The target is ADP-ribose pyrophosphatase from Corynebacterium kutscheri.

Target sequence: MLKTMSANYRAEENHSTPASGFAAGPHGLALWGRFGAAGLALVAETEGTILMQHRAAWTAQGNTWALPGGARELGETAVETAVRETYEEAGIDPGVYQVMDTYITAGPYPADPHRPELAGNWTYSTVIAIAHHQVPTIANEESLELKWVELAEVEKLPLLGAFAQSWPVVYEKILATRQSF

Starting minibinder sequence: NIEIPEDVKKLQQEVADIIVEDDELDETIEELLDAREKKDVKKVHEAMQKIMDRLLEQDPSKLIAFKEVMSYGREYTEHFFKLLREKFEKKMQ

In silico complex, binder last:
């Protein structure tokens, strides 16, 4: 059983595969969070920094950096998910920042007829928010650390793969958003 | 109020058994569960790293399974830790 899941056996299965809670992704992947996922790009306007999460070693792609975030719950908007996850992961009250815009930065990935147990139309949404200044954080066990990183330095971090791919677009959107703040 | 799928529960049980049945991890499991209860994040990370190192030493597939269980999201991993505590307490009784 364990070896089968690690050997990409999923790509050839014609039998029902238990994958509740997951969605179809590219390249035969199964993405956790059947309703999609969202993260908060929280920018401290005065300092020109963004809150980054150094992911715990045991998480998917552990020891990489990404935004605070997680899977959407049933009935949540992307904004609600990003705000909730940031409170849970960083201890930041939503009253200290203003949500500005939301962008789909991964997906939608279509349902896979060969894996009908996986949800379709999975998206990751990046929610851009601005605080006037950096605020204290309280990390939970899902993070090695939380750090305010200068926007220009984000790309130099060992980024989560999907986030690294989306960062150039996210960065452009952040710059545009700051002009209207 | 999330329901955990049966296939996830099954893998969680298998991984929890692998960890609890390893007597060399007894002290580490105790440290982990205590640290989680006290919200001592640094000690949680230390204990989790010891578990991952031990699983890798035994068989890389055990580490892969552990990381899969931990990748499912917060509610699922909370269920895993409750299961781990239950199995560990039963072993030590």
């Amino acid at each position: 059983m364990l070896k089968t899941m690690s050997a990409n056996y999923r790509a050839e299965e014609n039998h029902s595969t238990p994958a509740s809670g997951f969605a179809a992704g590219p390249h035969g992947l199964a993405l956790w969070g059947r309703f999609g996922a969202a993260g908060l790009a929280l920018v401290a306007e005065t300092e020109g920094t963004i809150l980054m999460q150094h992911r715990a070693a045991w998480t998917a792609q552990g020891n990489t950096w990404a935004l605070p975030g997680g899977a959407r719950e049933l009935g949540e908007t992307a904004v609600e998910t990003a705000v909730r996850e940031t409170y849970e992961e960083a201890g930041i009250d939503p009253g200290v920042y203003q949500v500005m815009d939301t962008y789909i930065t991964a997906g939608p990935y279509p349902a896979d007829p060969h894996r009908p147990e996986l949800a379709g139309n999975w998206t990751y949404s990046t929610v851009i928010a601005i605080a006037h200044h950096q605020v204290p954080t309280i990390a939970n066990e899902e993070s090695l650390e939380l750090k305010w990183v200068e926007l220009a330095e984000v790309e130099k971090l060992p980024l989560l793969g999907a986030f690294a791919q989306s960062w150039p677009v996210v960065y452009e959107k952040i710059l545009a958003t700051r002009q209207s703040f | 109020n999330i329901e955990i799928p049966e296939d996830v529960k099954k893998l969680q049980q298998e991984v929890a058994d692998i960890i609890v049945e390893d007597d060399e991890l007894d002290e580490t499991i105790e440290e982990l569960l205590d640290a989680r209860e006290k919200k001592d994040v640094k000690k949680v990370h230390e204990a989790m790293q010891k578990i991952m190192d031990r699983l890798l030493e035994q068989d890389p597939s055990k580490l892969i399974a552990f990381k899969e269980v931990m990748s499912y999201g917060r509610e699922y991993t909370e269920h895993f830790f409750k299961l781990l505590r239950e199995k560990f307490e039963k072993k030590m009784q």

All structures and binding changes here are computational predictions, not measurements.

## Asp7Tyr + Glu14Trp

In the binder's first helix, Asp7 grazes the target's Pro18, Ala19 and Ser20, while Glu14 has no lasting contact. Against the starting design, our initial reference, the pair is predicted to weaken binding. Tyr7 rests on the target's Thr17 and Pro18, Trp14 finds no partner, and the binder shifts. These contacts do not explain the loss.

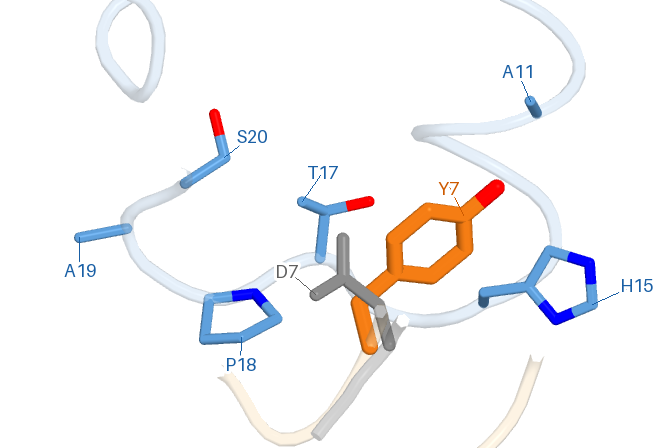
Asp7Tyr beside the target's Thr17 to Ser20, with the old side chain gray, the new one orange and target residues blue. Dashes in these pictures mark polar contacts in a single prediction; only those that persist from model to model count as bonds in the text.

## Arg36His

Arg36, in the binder's second helix, forms a salt bridge with the target's Glu141. Histidine here is computed to be unfavorable. It hydrogen-bonds to Glu141 and lies against it, but the pose moves and binder Glu68 leaves target Met5. A shorter, mostly neutral side chain probably cannot match arginine's attraction to the carboxylate.

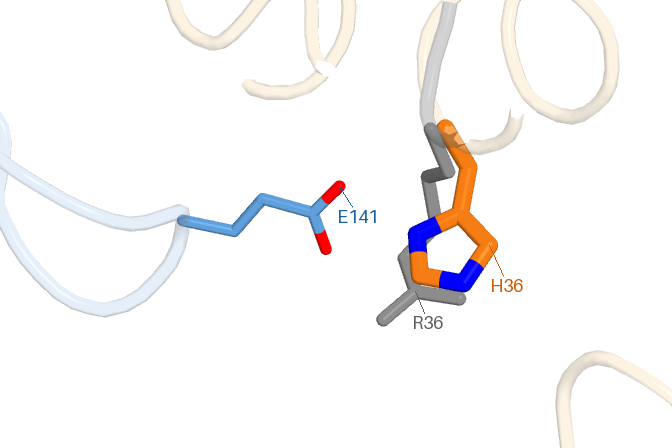
Arg36His with the target's Glu141.

## Val44Trp

Val44, in the binder's third helix, also sits against target Glu141. The replacement is predicted to destabilize the complex severely. No reliable binding arrangement emerges, so there are no new contacts to read, though the large indole ring may simply not fit.

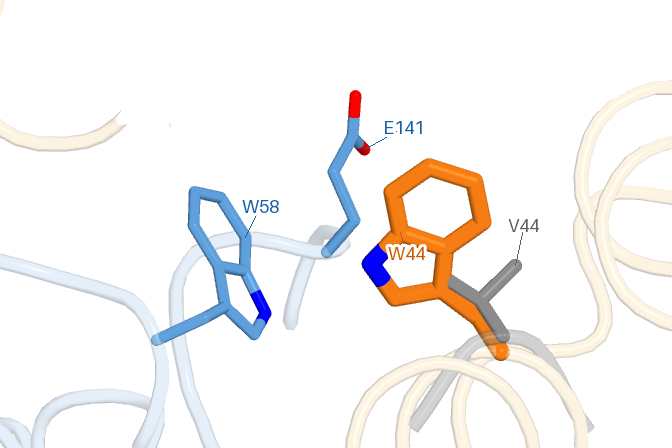
Val44Trp near the target's Trp58 and Glu141.

## Thr77Arg

Thr77, in the binder's fifth helix, makes no consistent contact with the target. This variant is predicted to strengthen binding and becomes the reference. Arg77 lies against the target's Trp58 and forms a salt bridge with Glu142, suggesting that its length and positive charge suit a tryptophan beside an acidic loop. As the pose adjusts, binder His45 trades its Trp58 contact and its hydrogen bond to the Glu141 backbone for packing against Glu141, and binder Glu68 leaves Met5.

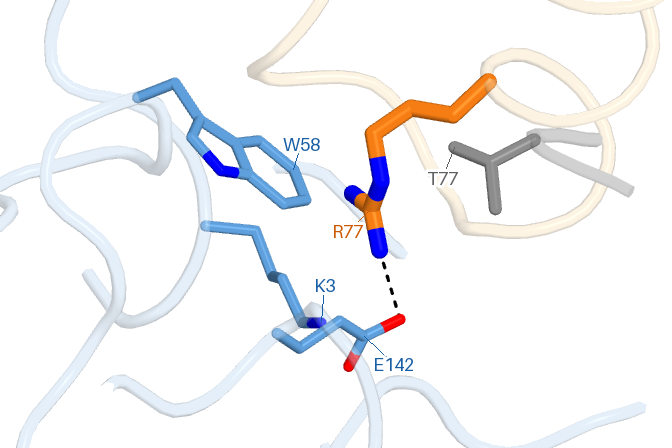
Thr77Arg with the target's Trp58 and Glu142.

## Glu6Gln + Val8Ala

In the first helix, Glu6 has no regular partner and Val8 only brushes the target's Arg10. Predicted binding is essentially unchanged, and the reference stays. Neither new residue holds a contact, consistent with both positions being peripheral in this pose.

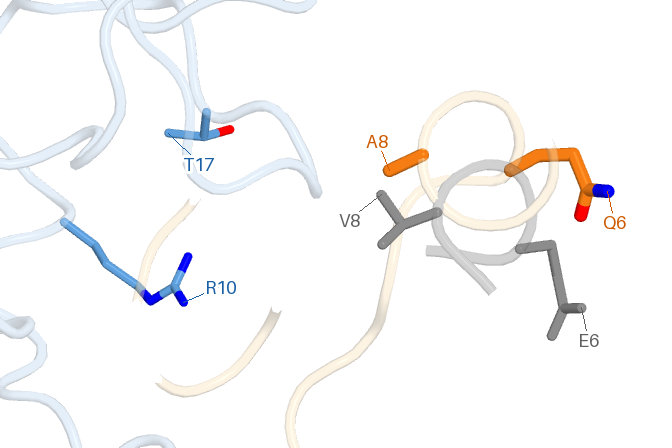
Glu6Gln + Val8Ala near the target's Arg10 and Thr17.

## His45Asn

His45, in the third helix, touches the target's Glu141 and Leu144 and hydrogen-bonds to the backbone of Ser143. Asparagine is computed to be about equally favorable and is not adopted. It preserves the Ser143 bond and Leu144 contact and adds a hydrogen bond to Trp58. In the shifted pose, binder Lys67 bonds to the target's Ala57 backbone and binder Tyr72 meets Trp32. An amide can apparently do the polar work of the histidine ring.

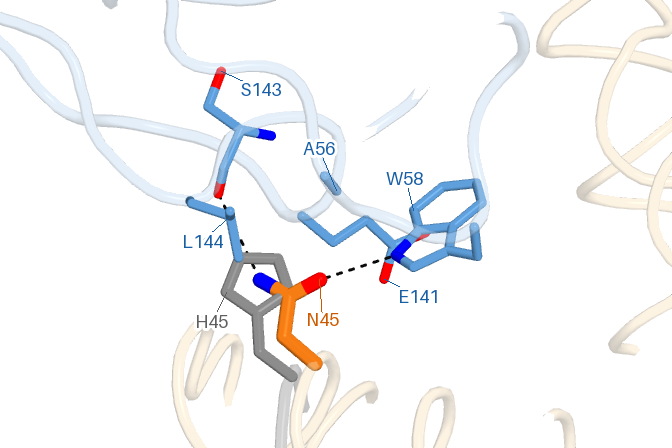
His45Asn among the target's Trp58, Glu141, Ser143 and Leu144.

## Glu6Asp + Arg36Glu + Met52Leu

Binder Glu6 has no steady partner, Arg36 pairs with target Glu141, and Met52, in the third helix, rests on target Ala57 and Trp58. Together, the replacements are predicted to destabilize the complex. The pose shifts, with Leu52 keeping methionine's partners and Asp6 and Glu36 holding none. Reversing the charge beside Glu141 is the likeliest cause, although it is not isolated here.

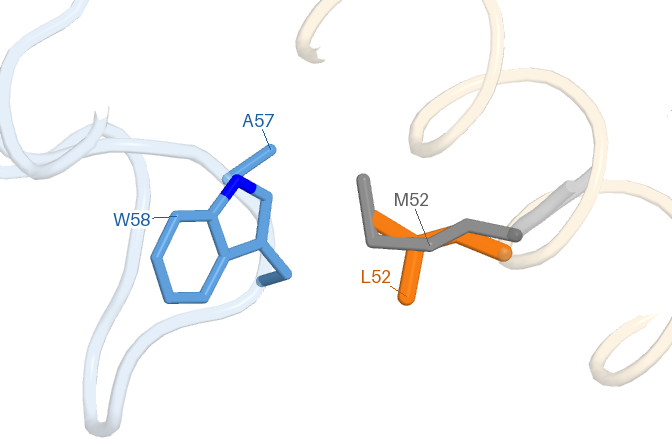
Met52Leu against the target's Ala57 and Trp58.

## His45Thr + Glu68Asp + Gly73Pro

Binder His45 contacts the target's Glu141, Ser143 and Leu144. Glu68, in the fourth helix, leans on target Tyr9, and Gly73, in the following loop, skims Trp32. The computed outcome is strongly unfavorable. Thr45 retains only Leu144, Asp68 loses contact, and Pro73 meets Phe22 and Trp32. The missing Ser143 hydrogen bond could matter, as could a rigid proline in place of flexible glycine, but their effects cannot be separated.

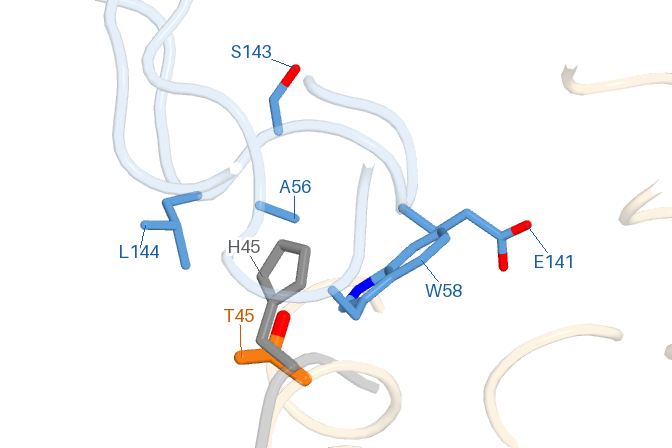
His45Thr with the target's Glu141, Ser143 and Leu144.

## Glu6Asp + Leu11Phe + Arg74His

In the first helix, Glu6 remains unpartnered and Leu11 just reaches target Tyr9. Arg74, in the fifth helix, forms salt bridges with the target's Glu85, Glu88, Glu89 and Glu142, despite the nearby positive Arg84. Binding is predicted to weaken. His74 merely grazes Glu142, while Asp6 and Phe11 hold no contacts. The shifted pose brings binder Tyr72 onto Trp32, but the loss of charge pairing in the acidic cluster probably outweighs that.

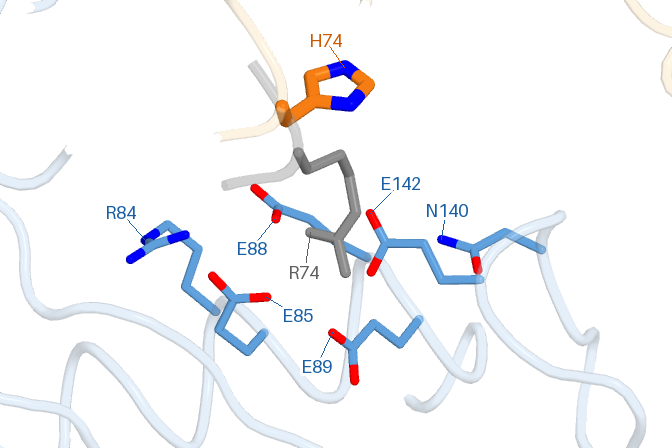
Arg74His facing the target's Arg84, Glu85, Glu88, Glu89 and Glu142.

## Glu6Tyr + Arg36Pro + Gln49Tyr

Binder Glu6 lacks a stable contact, Arg36 bridges to target Glu141, and Gln49, in the third helix, lightly touches target Ala57. This combination is predicted to weaken binding sharply, and it yields no trustworthy pose. Proline removes the positive charge and may disrupt the second helix, though either tyrosine could contribute.

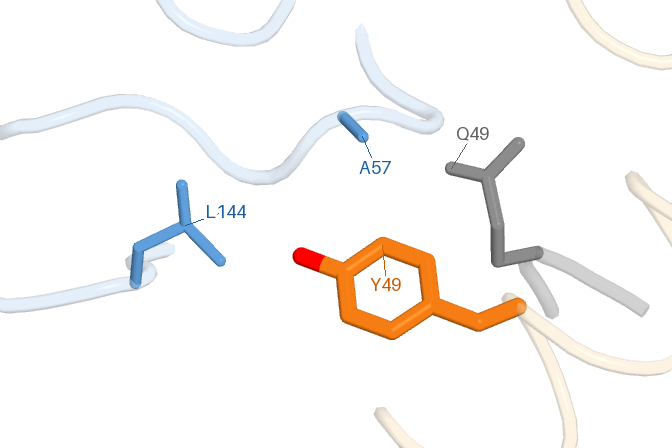
Gln49Tyr near the target's Ala57 and Leu144.

## Glu68Met + Arg74Tyr

Binder Glu68 lies on target Tyr9, and Arg74 engages the target's glutamate cluster. The variant is computed to be unfavorable. Tyr74 has no lasting partner, while the repositioned binder sets Met68 on the target's Thr17, brings Asp7 and Leu11 onto Pro18, and bonds Asp7 to the Ala19 backbone. As with His74, the new contacts seem unable to make up for the lost salt bridges.

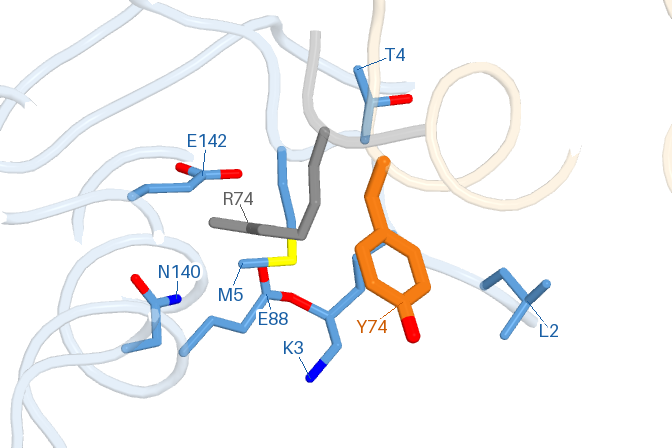
Arg74Tyr with the target's Leu2 to Met5, Glu88 and Glu142.

## Lys10Glu

Lys10, in the binder's first helix, has no persistent target contact. Reversing its charge leaves predicted stability about the same, so the reference stands. Glu10 finds no partner either, which likely explains the indifference.

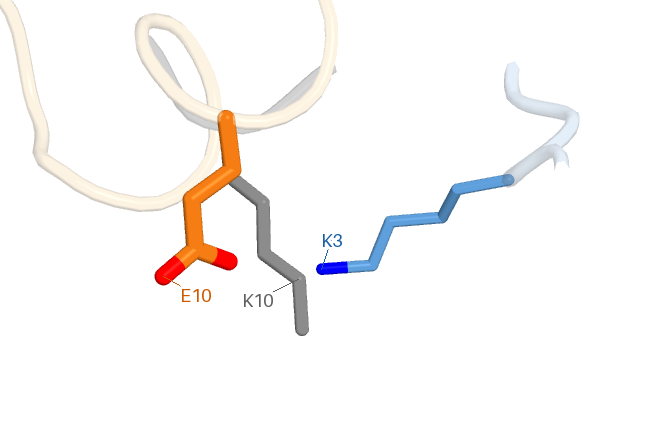
Lys10Glu and the target's Lys3.

## Val41Leu + Glu68Leu

Val41, in the binder's third helix, touches the target's Asn140 and Glu141, while Glu68 rests on Tyr9. The pair is predicted to stabilize the complex and is carried into a new reference. Leu41 extends its contacts to Ala139, Leu68 settles on the target's Met5 and Phe22, and the shift brings binder Tyr72 onto Trp32. Longer reach at 41 and a nonpolar side chain at 68 plausibly improve packing, but neither can take sole credit.

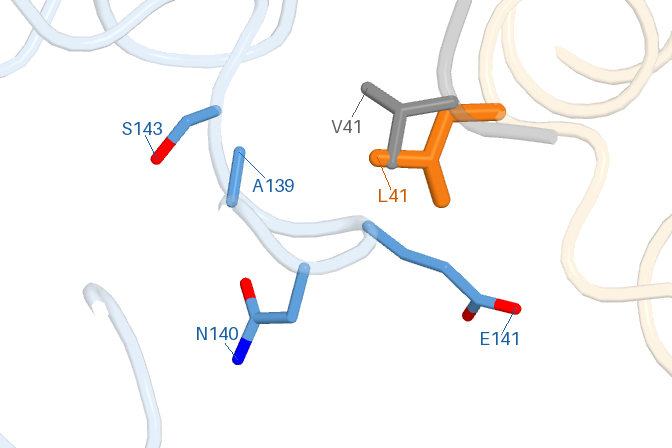
Val41Leu along the target's Ala139, Asn140 and Glu141.

## Arg36Gln

In the reference, binder Arg36 both packs against target Glu141 and forms a salt bridge with it. With glutamine, binding is predicted to weaken. The pose moves, and Gln36 keeps the packing but offers only a hydrogen bond. This echoes histidine and points to the positive charge as the useful feature.

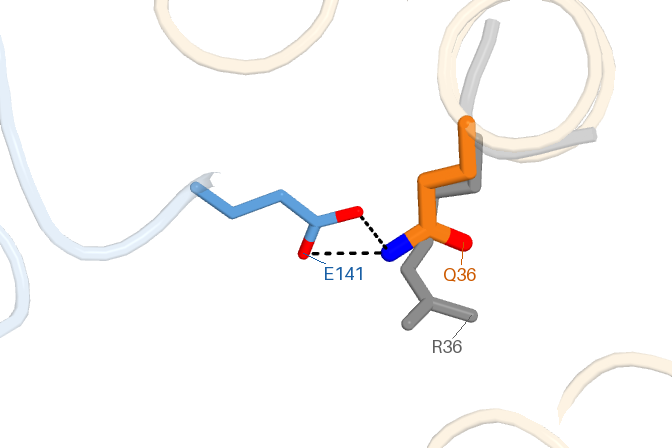
Arg36Gln with the target's Glu141.

## Ser61Asn + Leu63Val + Ile64Leu

None of these residues in the binder's fourth helix holds a steady target contact in the reference. The replacements are computed to be roughly neutral and are set aside. After a shift in pose, Asn61 brushes the target's Leu2, Leu64 brushes Met5, and Val63 remains unpartnered. Such glancing contacts probably add little.

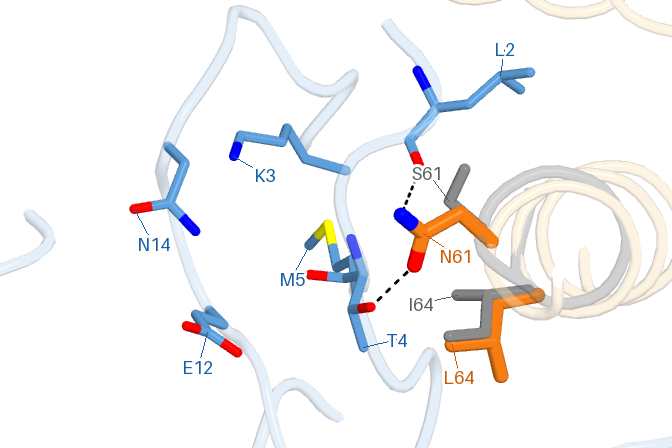
Ser61Asn and Ile64Leu near the target's Leu2 to Met5.

## Tyr72Phe + Phe80Tyr + Phe88His

Tyr72, in the binder's fourth helix, lies against the target's Phe22 and Trp32, while Phe80 and Phe88 in the fifth helix have no regular target partners. The set is computed to be favorable and becomes the reference. Phe72 keeps both aromatic neighbors, adds Pro18, and hydrogen-bonds to Trp32 through its own backbone. Binder Val8 also reaches Pro18 and Arg77 gains a salt bridge to Glu141, although Arg36 and Val44 stop packing against that glutamate.

Dropping the hydroxyl may suit this nonpolar patch. Tyr80 and His88 make no steady target contacts, but they could act through the binder's fold.

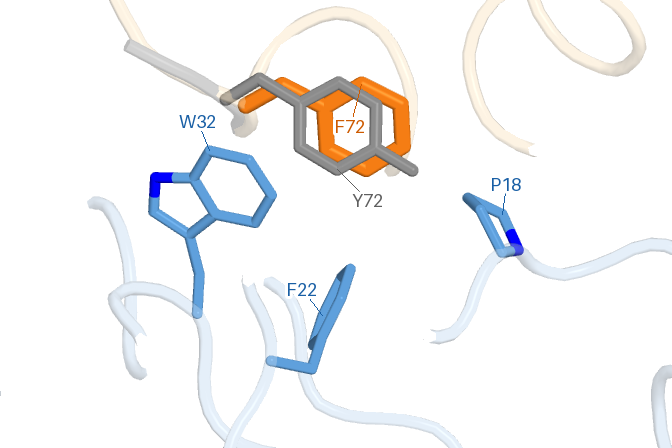
Tyr72Phe among the target's Pro18, Phe22 and Trp32.

## Lys9Arg + Lys10Glu + Gln58Leu

The binder's Lys9 and Lys10, in the first helix, and Gln58, in the third, have no lasting target contacts. Predicted binding hardly moves, and the reference is retained. The new side chains do not engage the target either, as might be expected away from the interface.

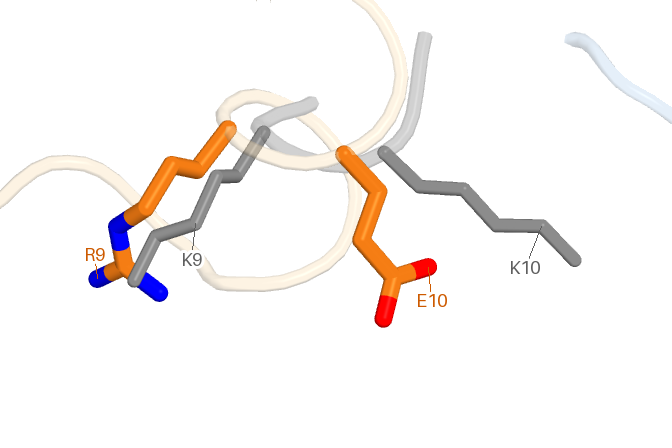
Lys9Arg and Lys10Glu, with no target residue close enough to draw.

## What the predictions favor

The best design carries Val41Leu + Glu68Leu + Tyr72Phe + Thr77Arg + Phe80Tyr + Phe88His. It has a confidently modelled interface and is predicted to bind much more strongly than the starting design.

Final sequence: NIEIPEDVKKLQQEVADIIVEDDELDETIEELLDAREKKDLKKVHEAMQKIMDRLLEQDPSKLIAFKLVMSFGREYREHYFKLLREKHEKKMQ

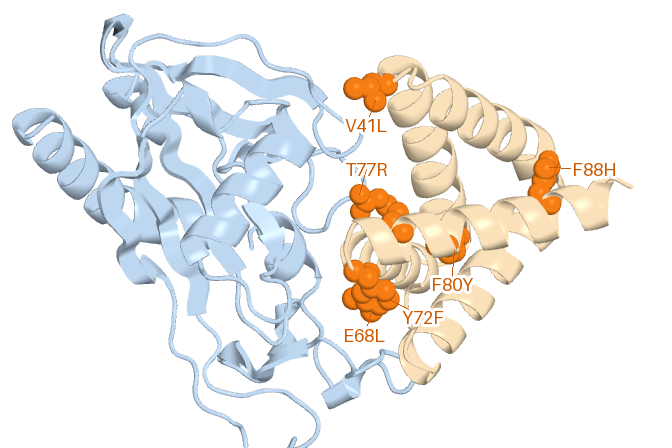
The final complex, with the target pale blue, the binder pale orange and side chains that differ from the start as orange spheres.

The predictions favor long, positive side chains facing this target's glutamates: binder Arg36 at Glu141, Arg77 at Glu141 and Glu142, and Arg74 at Glu85, Glu88, Glu89 and Glu142. The evidence is cleanest at 36 and 77, where single replacements isolate the effect.

Nonpolar packing surrounds these charges. Binder Met48, Met52 and Met70 cover target Trp58, and Leu41 follows Ala139 to Glu141. Leu68 and Phe72 share target Phe22, with Phe72 also reaching Pro18 and Trp32, although the replacements at 41, 68 and 72 were favored only in combinations. Position 45 appears to need a hydrogen bond to the target's Ser143 backbone, which histidine or asparagine supplies.

The predictions argue against removing the positive charge at 36 or 74 and against tryptophan's bulk at 44. Proline at 36 or 73 is also suspect, though it was only tried alongside other replacements. Changing residues that stay away from the target, such as binder Lys10, mostly offers little predicted gain.